# Nanobody design against a Pseudoxanthomonas CBS domain protein

Target sequence: MKVRDVMNPDACVVSLDDTAQQAATLMAENDIASLPVVDEGQLAGVVSDRDIALNVVAEGRSASTSVRDVMTSRAIYCIDDEDVDDVLSRMARLASNRLPVVDHGGKLVGILIRR

Starting nanobody, numbered sequentially along the chain: QVQLVESGGGPVEAGGSLRLSCAASGRTSSIKEMAWFRQAPGKEREFLSVLNLRFGRTSIADSVKGRFTMSRDPAKITVYLQMNGLKPEDTAVYYCAAAEFYSVGFDPGVFEDADWGQGTQVTVSS

All structures and binding outcomes here are computed predictions, not assay measurements.

## 1. K32R, E100Q, Y102V

The binder's Lys32 lies against target Arg90, and Glu100 hydrogen-bonds to Arg90 and forms a salt bridge with Arg93. Binder Tyr102 pairs backbones with target Tyr77 and rests on Tyr77 and Ile79. Predicted affinity is far lower, with no reliable pose. Losing the salt bridge or the tyrosine ring could each contribute.

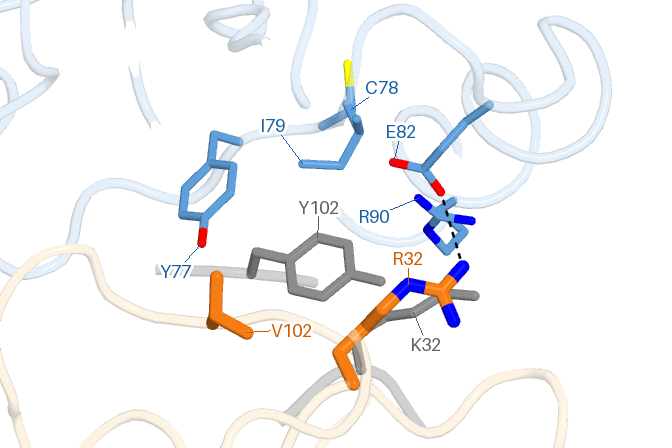
Y102V and K32R near target Tyr77, Ile79 and Arg90, with old side chains gray, new ones orange and target residues blue. Throughout, dashed lines are the polar contacts of just the one model drawn; a bond that most other predictions lack is treated as absent in the text.

## 2. R54K, E100D, Y102I

The binder's Arg54 touches target Ile79, pairs with Asp81 and hydrogen-bonds to His104; Glu100 and Tyr102 sit as before. Computed binding drops sharply, and the placement becomes uncertain. The charges are preserved, so side-chain reach or shape may matter.

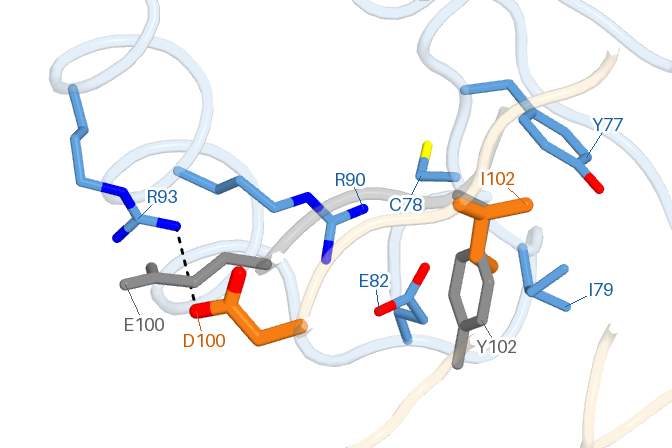
Y102I and E100D near target Tyr77, Ile79, Arg90 and Arg93.

## 3. S103G

Binder Ser103, in CDR3, only brushes target Ala75, Ile76 and Tyr77. Predicted binding is about the same, and the baseline stays. Glycine grazes those residues and Arg74, suggesting the hydroxyl adds little at this stage.

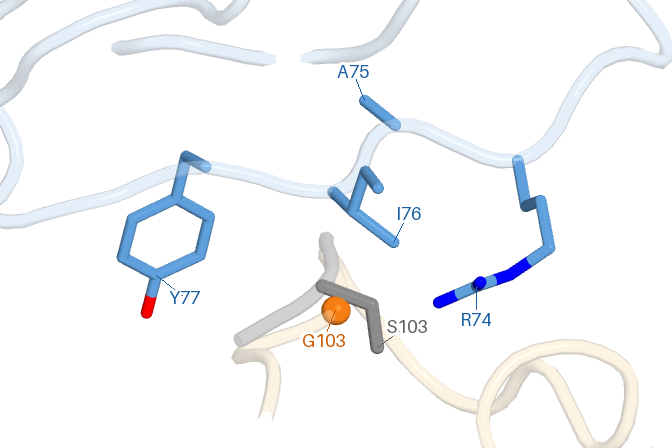
S103G beside target Arg74 through Tyr77.

## 4. Y102N

This swap replaces only the binder tyrosine that covers target Tyr77 and Ile79. The predicted loss is large, and no clear pose emerges. A small polar amide probably supports the backbone pairing with Tyr77 less well than the ring does.

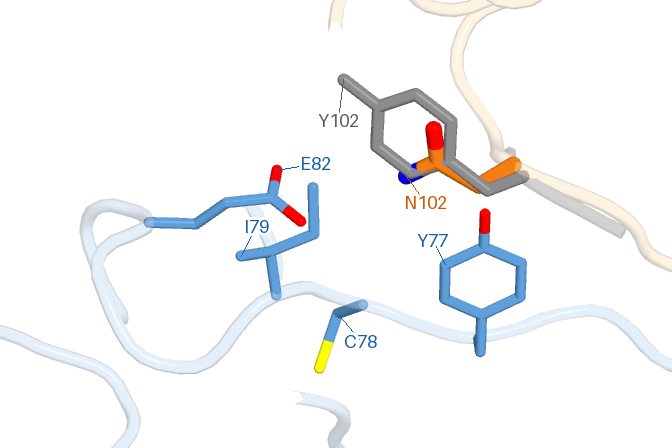
Y102N near target Tyr77, Cys78, Ile79 and Glu82.

## 5. N52I

Binder Asn52, in CDR2, is at the fringe of target Tyr77. The modelled interface improves greatly, making this the baseline. Isoleucine is just as peripheral, and binder Arg54 leaves target Ile79, so the contacts do not explain the gain. An effect on loop shape is possible.

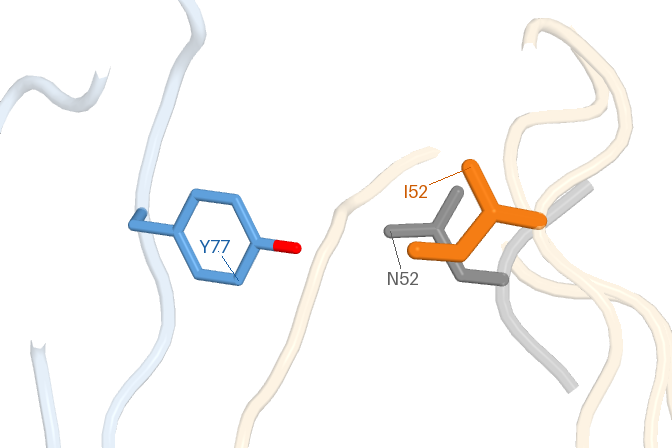
N52I beside target Tyr77.

## 6. R54H, F101L, V104I

Binder Arg54 bonds to target Asp81 and His104, while Phe101 now rests on Ile76. Binder Val104 touches target Ala75 and Tyr77 and pairs backbones with Ala75. The variant is a much poorer predicted binder.

His54 hydrogen-bonds to both old partners and touches Ile79, Leu101 shifts to target Arg90 and Leu94, and Ile104 adds target Leu43 and Ala44. The lost salt bridge or aromatic ring may outweigh these additions.

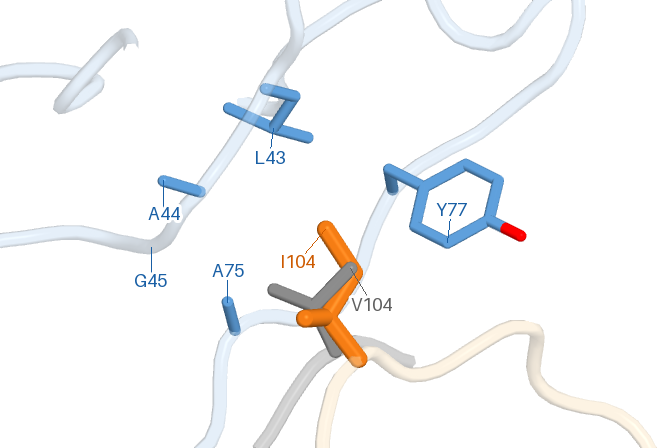
V104I among target Leu43, Ala44, Ala75 and Tyr77.

## 7. F55E, R57M, V110K

Binder Phe55 lies on target Ile79 and His104, Arg57 hydrogen-bonds to that histidine's backbone, and Val110 touches target Arg74. Computed binding falls steeply. Glu55 and Met57 hold no lasting contact, and Lys110 hardly reaches Arg74. Plausibly, glutamate suits the nonpolar patch badly and lysine is repelled by the arginine.

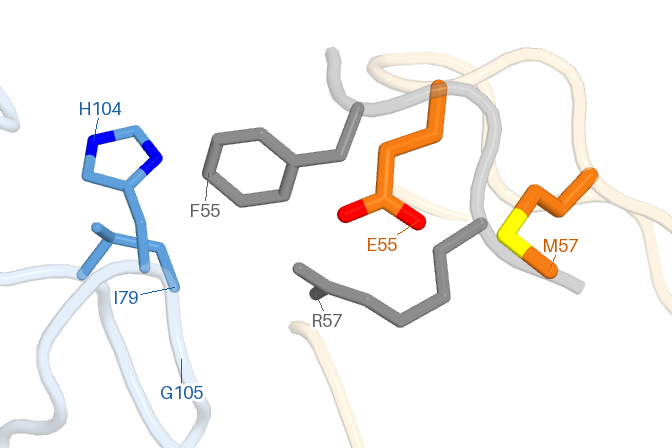
F55E and R57M near target Ile79, His104 and Gly105.

## 8. R54G, Y102K, V104Y

These swaps replace the binder's link to target Asp81 and His104, its ring on Tyr77 and Ile79, and its valine against Ala75 and Tyr77. The modelled interface deteriorates badly, leaving no dependable pose. Changing both CDR3 residues that pair with the target's backbone may disrupt that pairing.

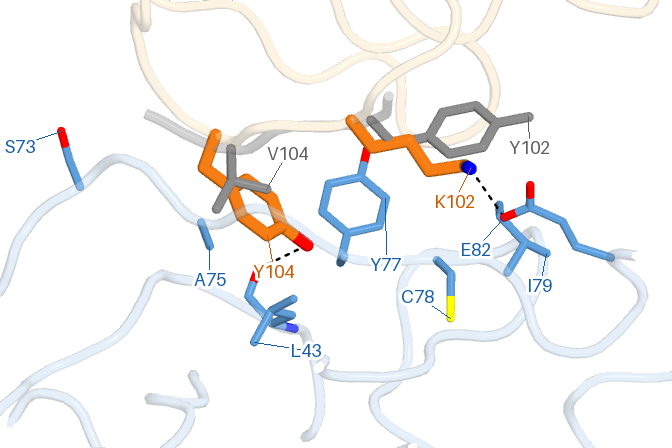
V104Y and Y102K near target Leu43, Ala75, Tyr77 and Ile79.

## 9. F101W, D113Y

Binder Phe101 contacts target Ile76, and Asp113 just grazes Leu94. The pair gives a predicted gain and becomes the baseline.

Trp101 spans target Ile76, Arg90, Met91, Leu94 and Leu99, while Tyr113 has no persistent partner. Binder Ser103 and Phe106 gain backbone hydrogen bonds with target Arg74, though a few contacts elsewhere lapse. The larger ring may fill this mostly hydrophobic pocket better, but neither swap is tested alone.

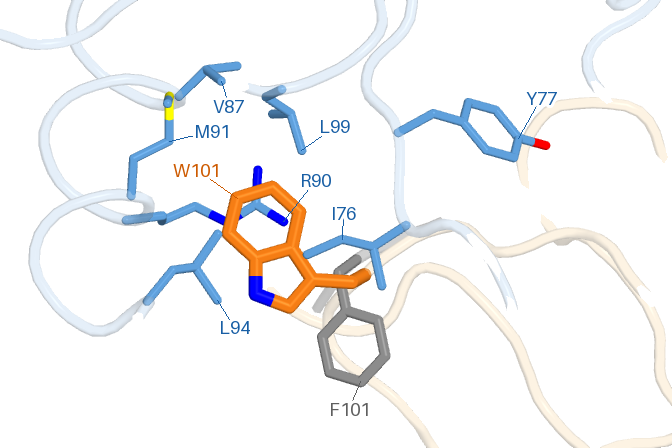
F101W among target Ile76, Val87, Arg90, Met91, Leu94 and Leu99.

## 10. K32V, R54H, F106Y

Binder Lys32 sits near the like charge of target Arg90, and Arg54 pairs with Asp81. Binder Phe106 touches target Thr72 and makes a backbone hydrogen bond with Arg74. Predicted affinity is much lower. With no trustworthy pose, the cause remains unclear.

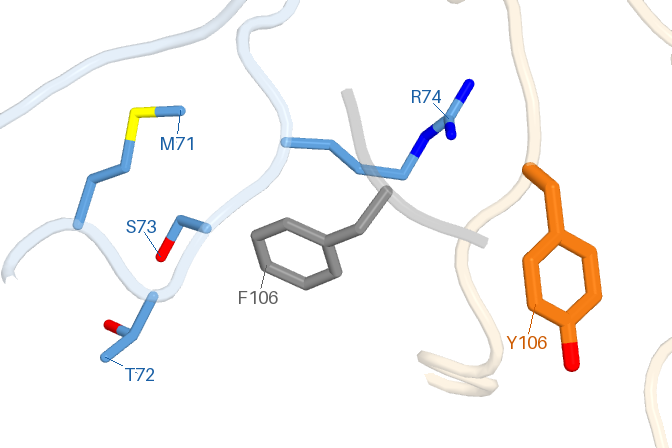
F106Y near target Met71 through Arg74, with the variant superimposed on the earlier design's pose.

## 11. R54F, Y102P, F106V

Binder Arg54 pairs with target Asp81, Tyr102 covers Tyr77 and Ile79, and Phe106 lies against Thr72. Computed binding goes up, and all three swaps join the baseline.

Phe54 trades the salt bridge for packing on target Ile79 and His104. Pro102 keeps the packing and backbone bond with Tyr77. Val106 touches target Met71, Thr72 and Ser73 and retains the Arg74 bond. Binder Phe55 also spreads onto target Tyr77, Val102 and Gly106. Proline may stiffen CDR3 while the phenylalanines cover the nearby surface, though the credit cannot be divided.

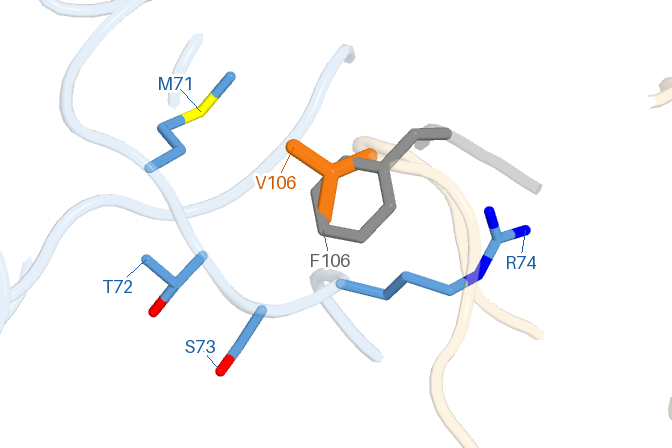
F106V beside target Met71, Thr72, Ser73 and Arg74.

## 12. K32Q, G105D

Binder Lys32 now scarcely meets target Arg90, and binder Gly105 makes a backbone hydrogen bond with Arg74. A large predicted loss follows.

Gln32 stays marginal. Asp105 bonds to target Ser73 instead, binder Ser103 loses its backbone bond with Arg74, and Val106 leaves Met71 and Thr72. The loop may need glycine's small size or backbone freedom here.

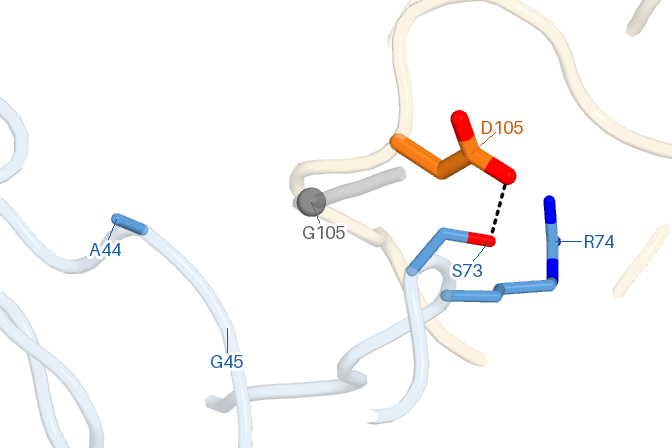
G105D near target Ala44, Gly45, Ser73 and Arg74.

## 13. I52S, F55L

Binder Ile52 skims target Arg74 and Tyr77, while Phe55 covers target Tyr77, Ile79, Val102, His104 and Gly106. This is a poorer predicted binder.

Ser52 hydrogen-bonds to Tyr77, and binder Arg57 to target Gln42 and Gly105, but Leu55 keeps only Tyr77 and His104. The new polar bonds apparently fail to repay the lost packing or the loss of Ile52.

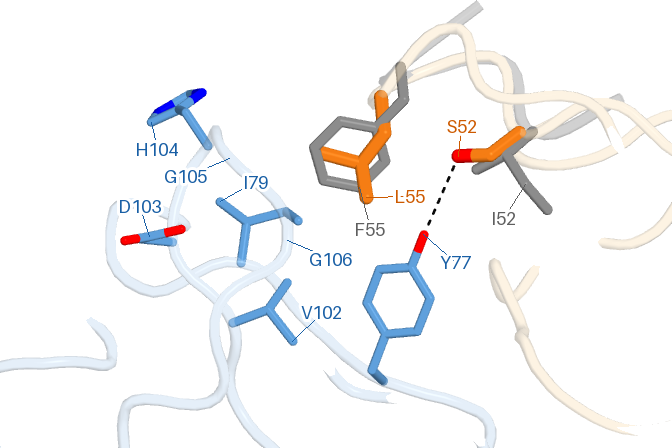
F55L and I52S near target Tyr77, Ile79, Val102 and His104.

## 14. S103F

Binder Ser103 now touches target Arg74 and Ile76 and hydrogen-bonds to Arg74 through both backbone and side chain. The modelled interface deteriorates severely.

Phe103 keeps the packing but neither bond, and binder Val106 pulls away from target Met71 and Thr72. New salt bridges elsewhere do not compensate. Since glycine was tolerated earlier, bulk is a likely problem.

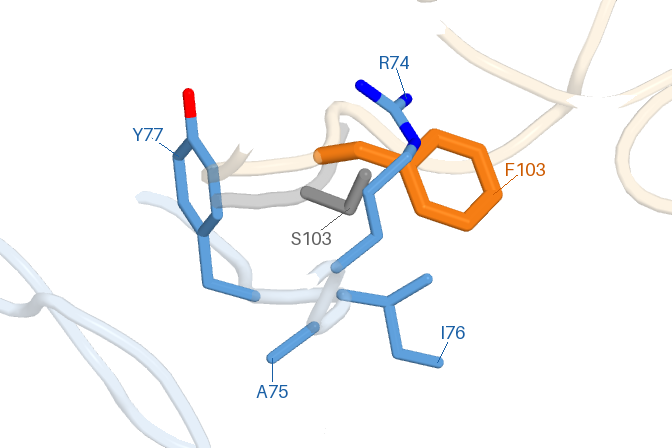
S103F beside target Arg74 through Tyr77.

## 15. K32Y, F55L, V106Y

Binder Lys32 is barely within reach of target Arg90, Phe55 covers the patch around Tyr77 and Ile79, and Val106 lies along Met71 to Arg74. Computed binding goes far down.

The nanobody adopts a different pose. Tyr32 meets target Arg74 through Tyr77, Leu55 touches Leu43 and Tyr77, and Tyr106 moves to Ile76 and Leu94. These contacts seem a poor substitute for the earlier arrangement.

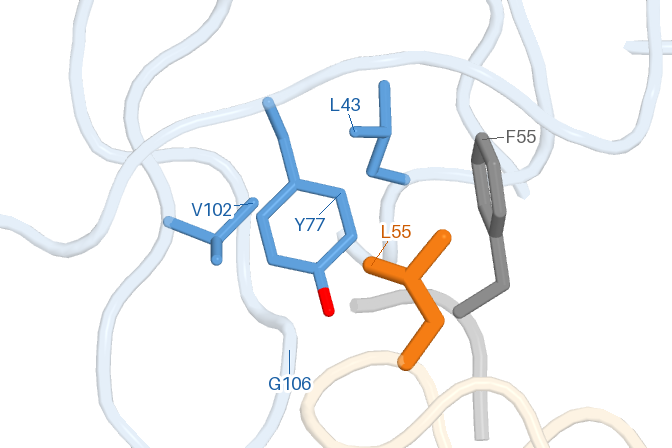
F55L near target Leu43, Tyr77, Val102 and Gly106, with the old binder superimposed on the new pose.

## 16. W101F, V104I

Binder Trp101 fills the target pocket, now reaching Val87 too. Binder Val104 touches target Leu43, Ala44 and Tyr77 and pairs backbones with Ala75. Predicted affinity is lower.

Phe101 loses only Val87, and Ile104 keeps valine's partners. Reduced pocket filling would fit step 9, but crowding by isoleucine is also possible.

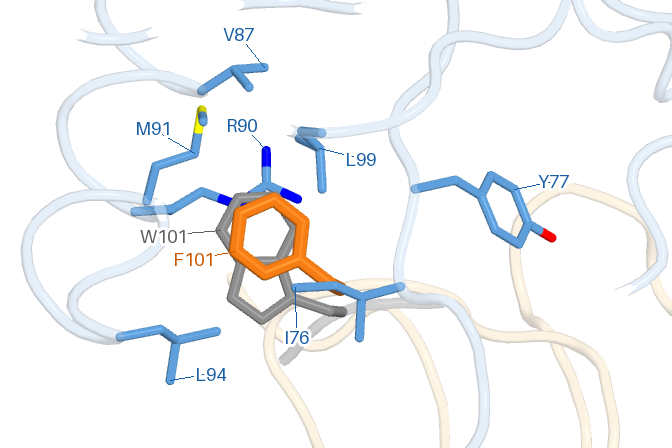
W101F among target Ile76, Val87, Arg90, Met91, Leu94 and Leu99.

## 17. F55W, S103T, V104Y

All three swaps enlarge interface residues: binder Phe55 on the target's Tyr77 and Ile79 patch, Ser103 against Arg74 and Ile76, and Val104 beside Leu43 and Ala44. The predicted loss is heavy, with no settled pose. One or more of these sites probably lacks room.

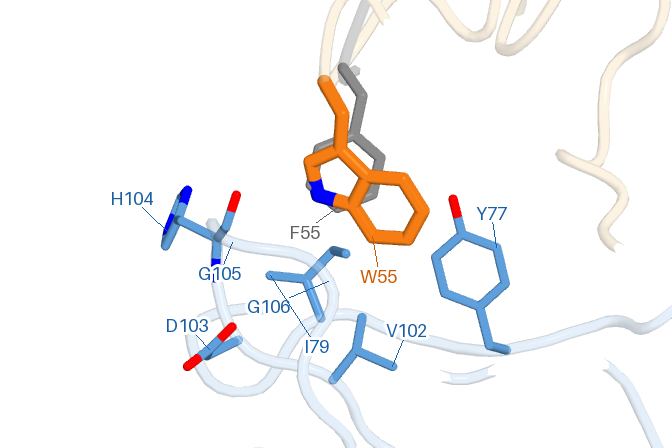
F55W near target Tyr77, Ile79, Val102 and His104.

## 18. I52M, E112Y

Binder Ile52 lightly touches target Arg74 and Tyr77, and Glu112 rests against Arg74. The modelled interface deteriorates markedly.

Met52 packs against Tyr77, and Tyr112 contacts target Ile76 instead of Arg74. Removing an acid beside the arginine may be costly, as may losing isoleucine's branched shape.

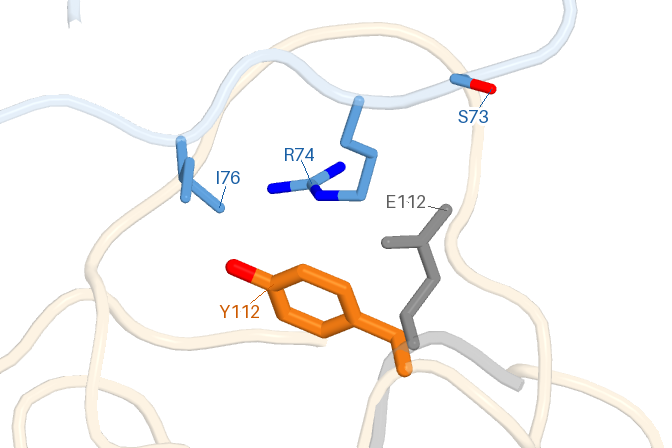
E112Y near target Ser73, Arg74 and Ile76.

## What this target wants from a binder

The best design comes from step 11 and carries N52I, R54F, F101W, Y102P, F106V and D113Y. It is a far better predicted binder than the start, and its interface is modelled with confidence.

Final sequence: QVQLVESGGGPVEAGGSLRLSCAASGRTSSIKEMAWFRQAPGKEREFLSVLILFFGRTSIADSVKGRFTMSRDPAKITVYLQMNGLKPEDTAVYYCAAAEWPSVGVDPGVFEYADWGQGTQVTVSS

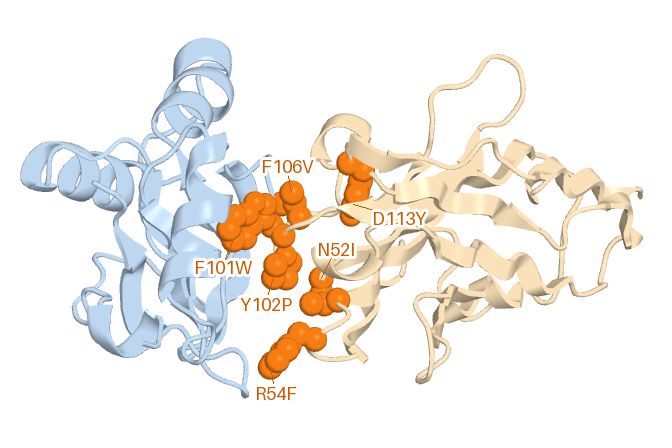
The final complex, with the target pale blue, the binder pale orange and side chains that differ from the start as orange spheres.

The predictions favor a CDR3 that follows the target's backbone from Arg74 to Tyr77. On the binder, that means proline or tyrosine at 102, a small residue at 103, valine at 104, glycine at 105 and a compact hydrophobe at 106. Next to this run, binder Trp101 fills the pocket between target Ile76 and the Val87 to Arg93 helix, and Glu100 pairs with Arg93.

In CDR2, they favor phenylalanines at 54 and 55 over target Ile79 and His104, and isoleucine at 52, the only gain traced to a single swap.

The clearest things to avoid are asparagine at binder position 102 and bulk at 103. Combined swaps also argue against enlarging 104 or 105, replacing Phe55, or altering Glu100 and Glu112. Extra contacts elsewhere do not rescue predicted binding when the backbone bonds with target Arg74 give way.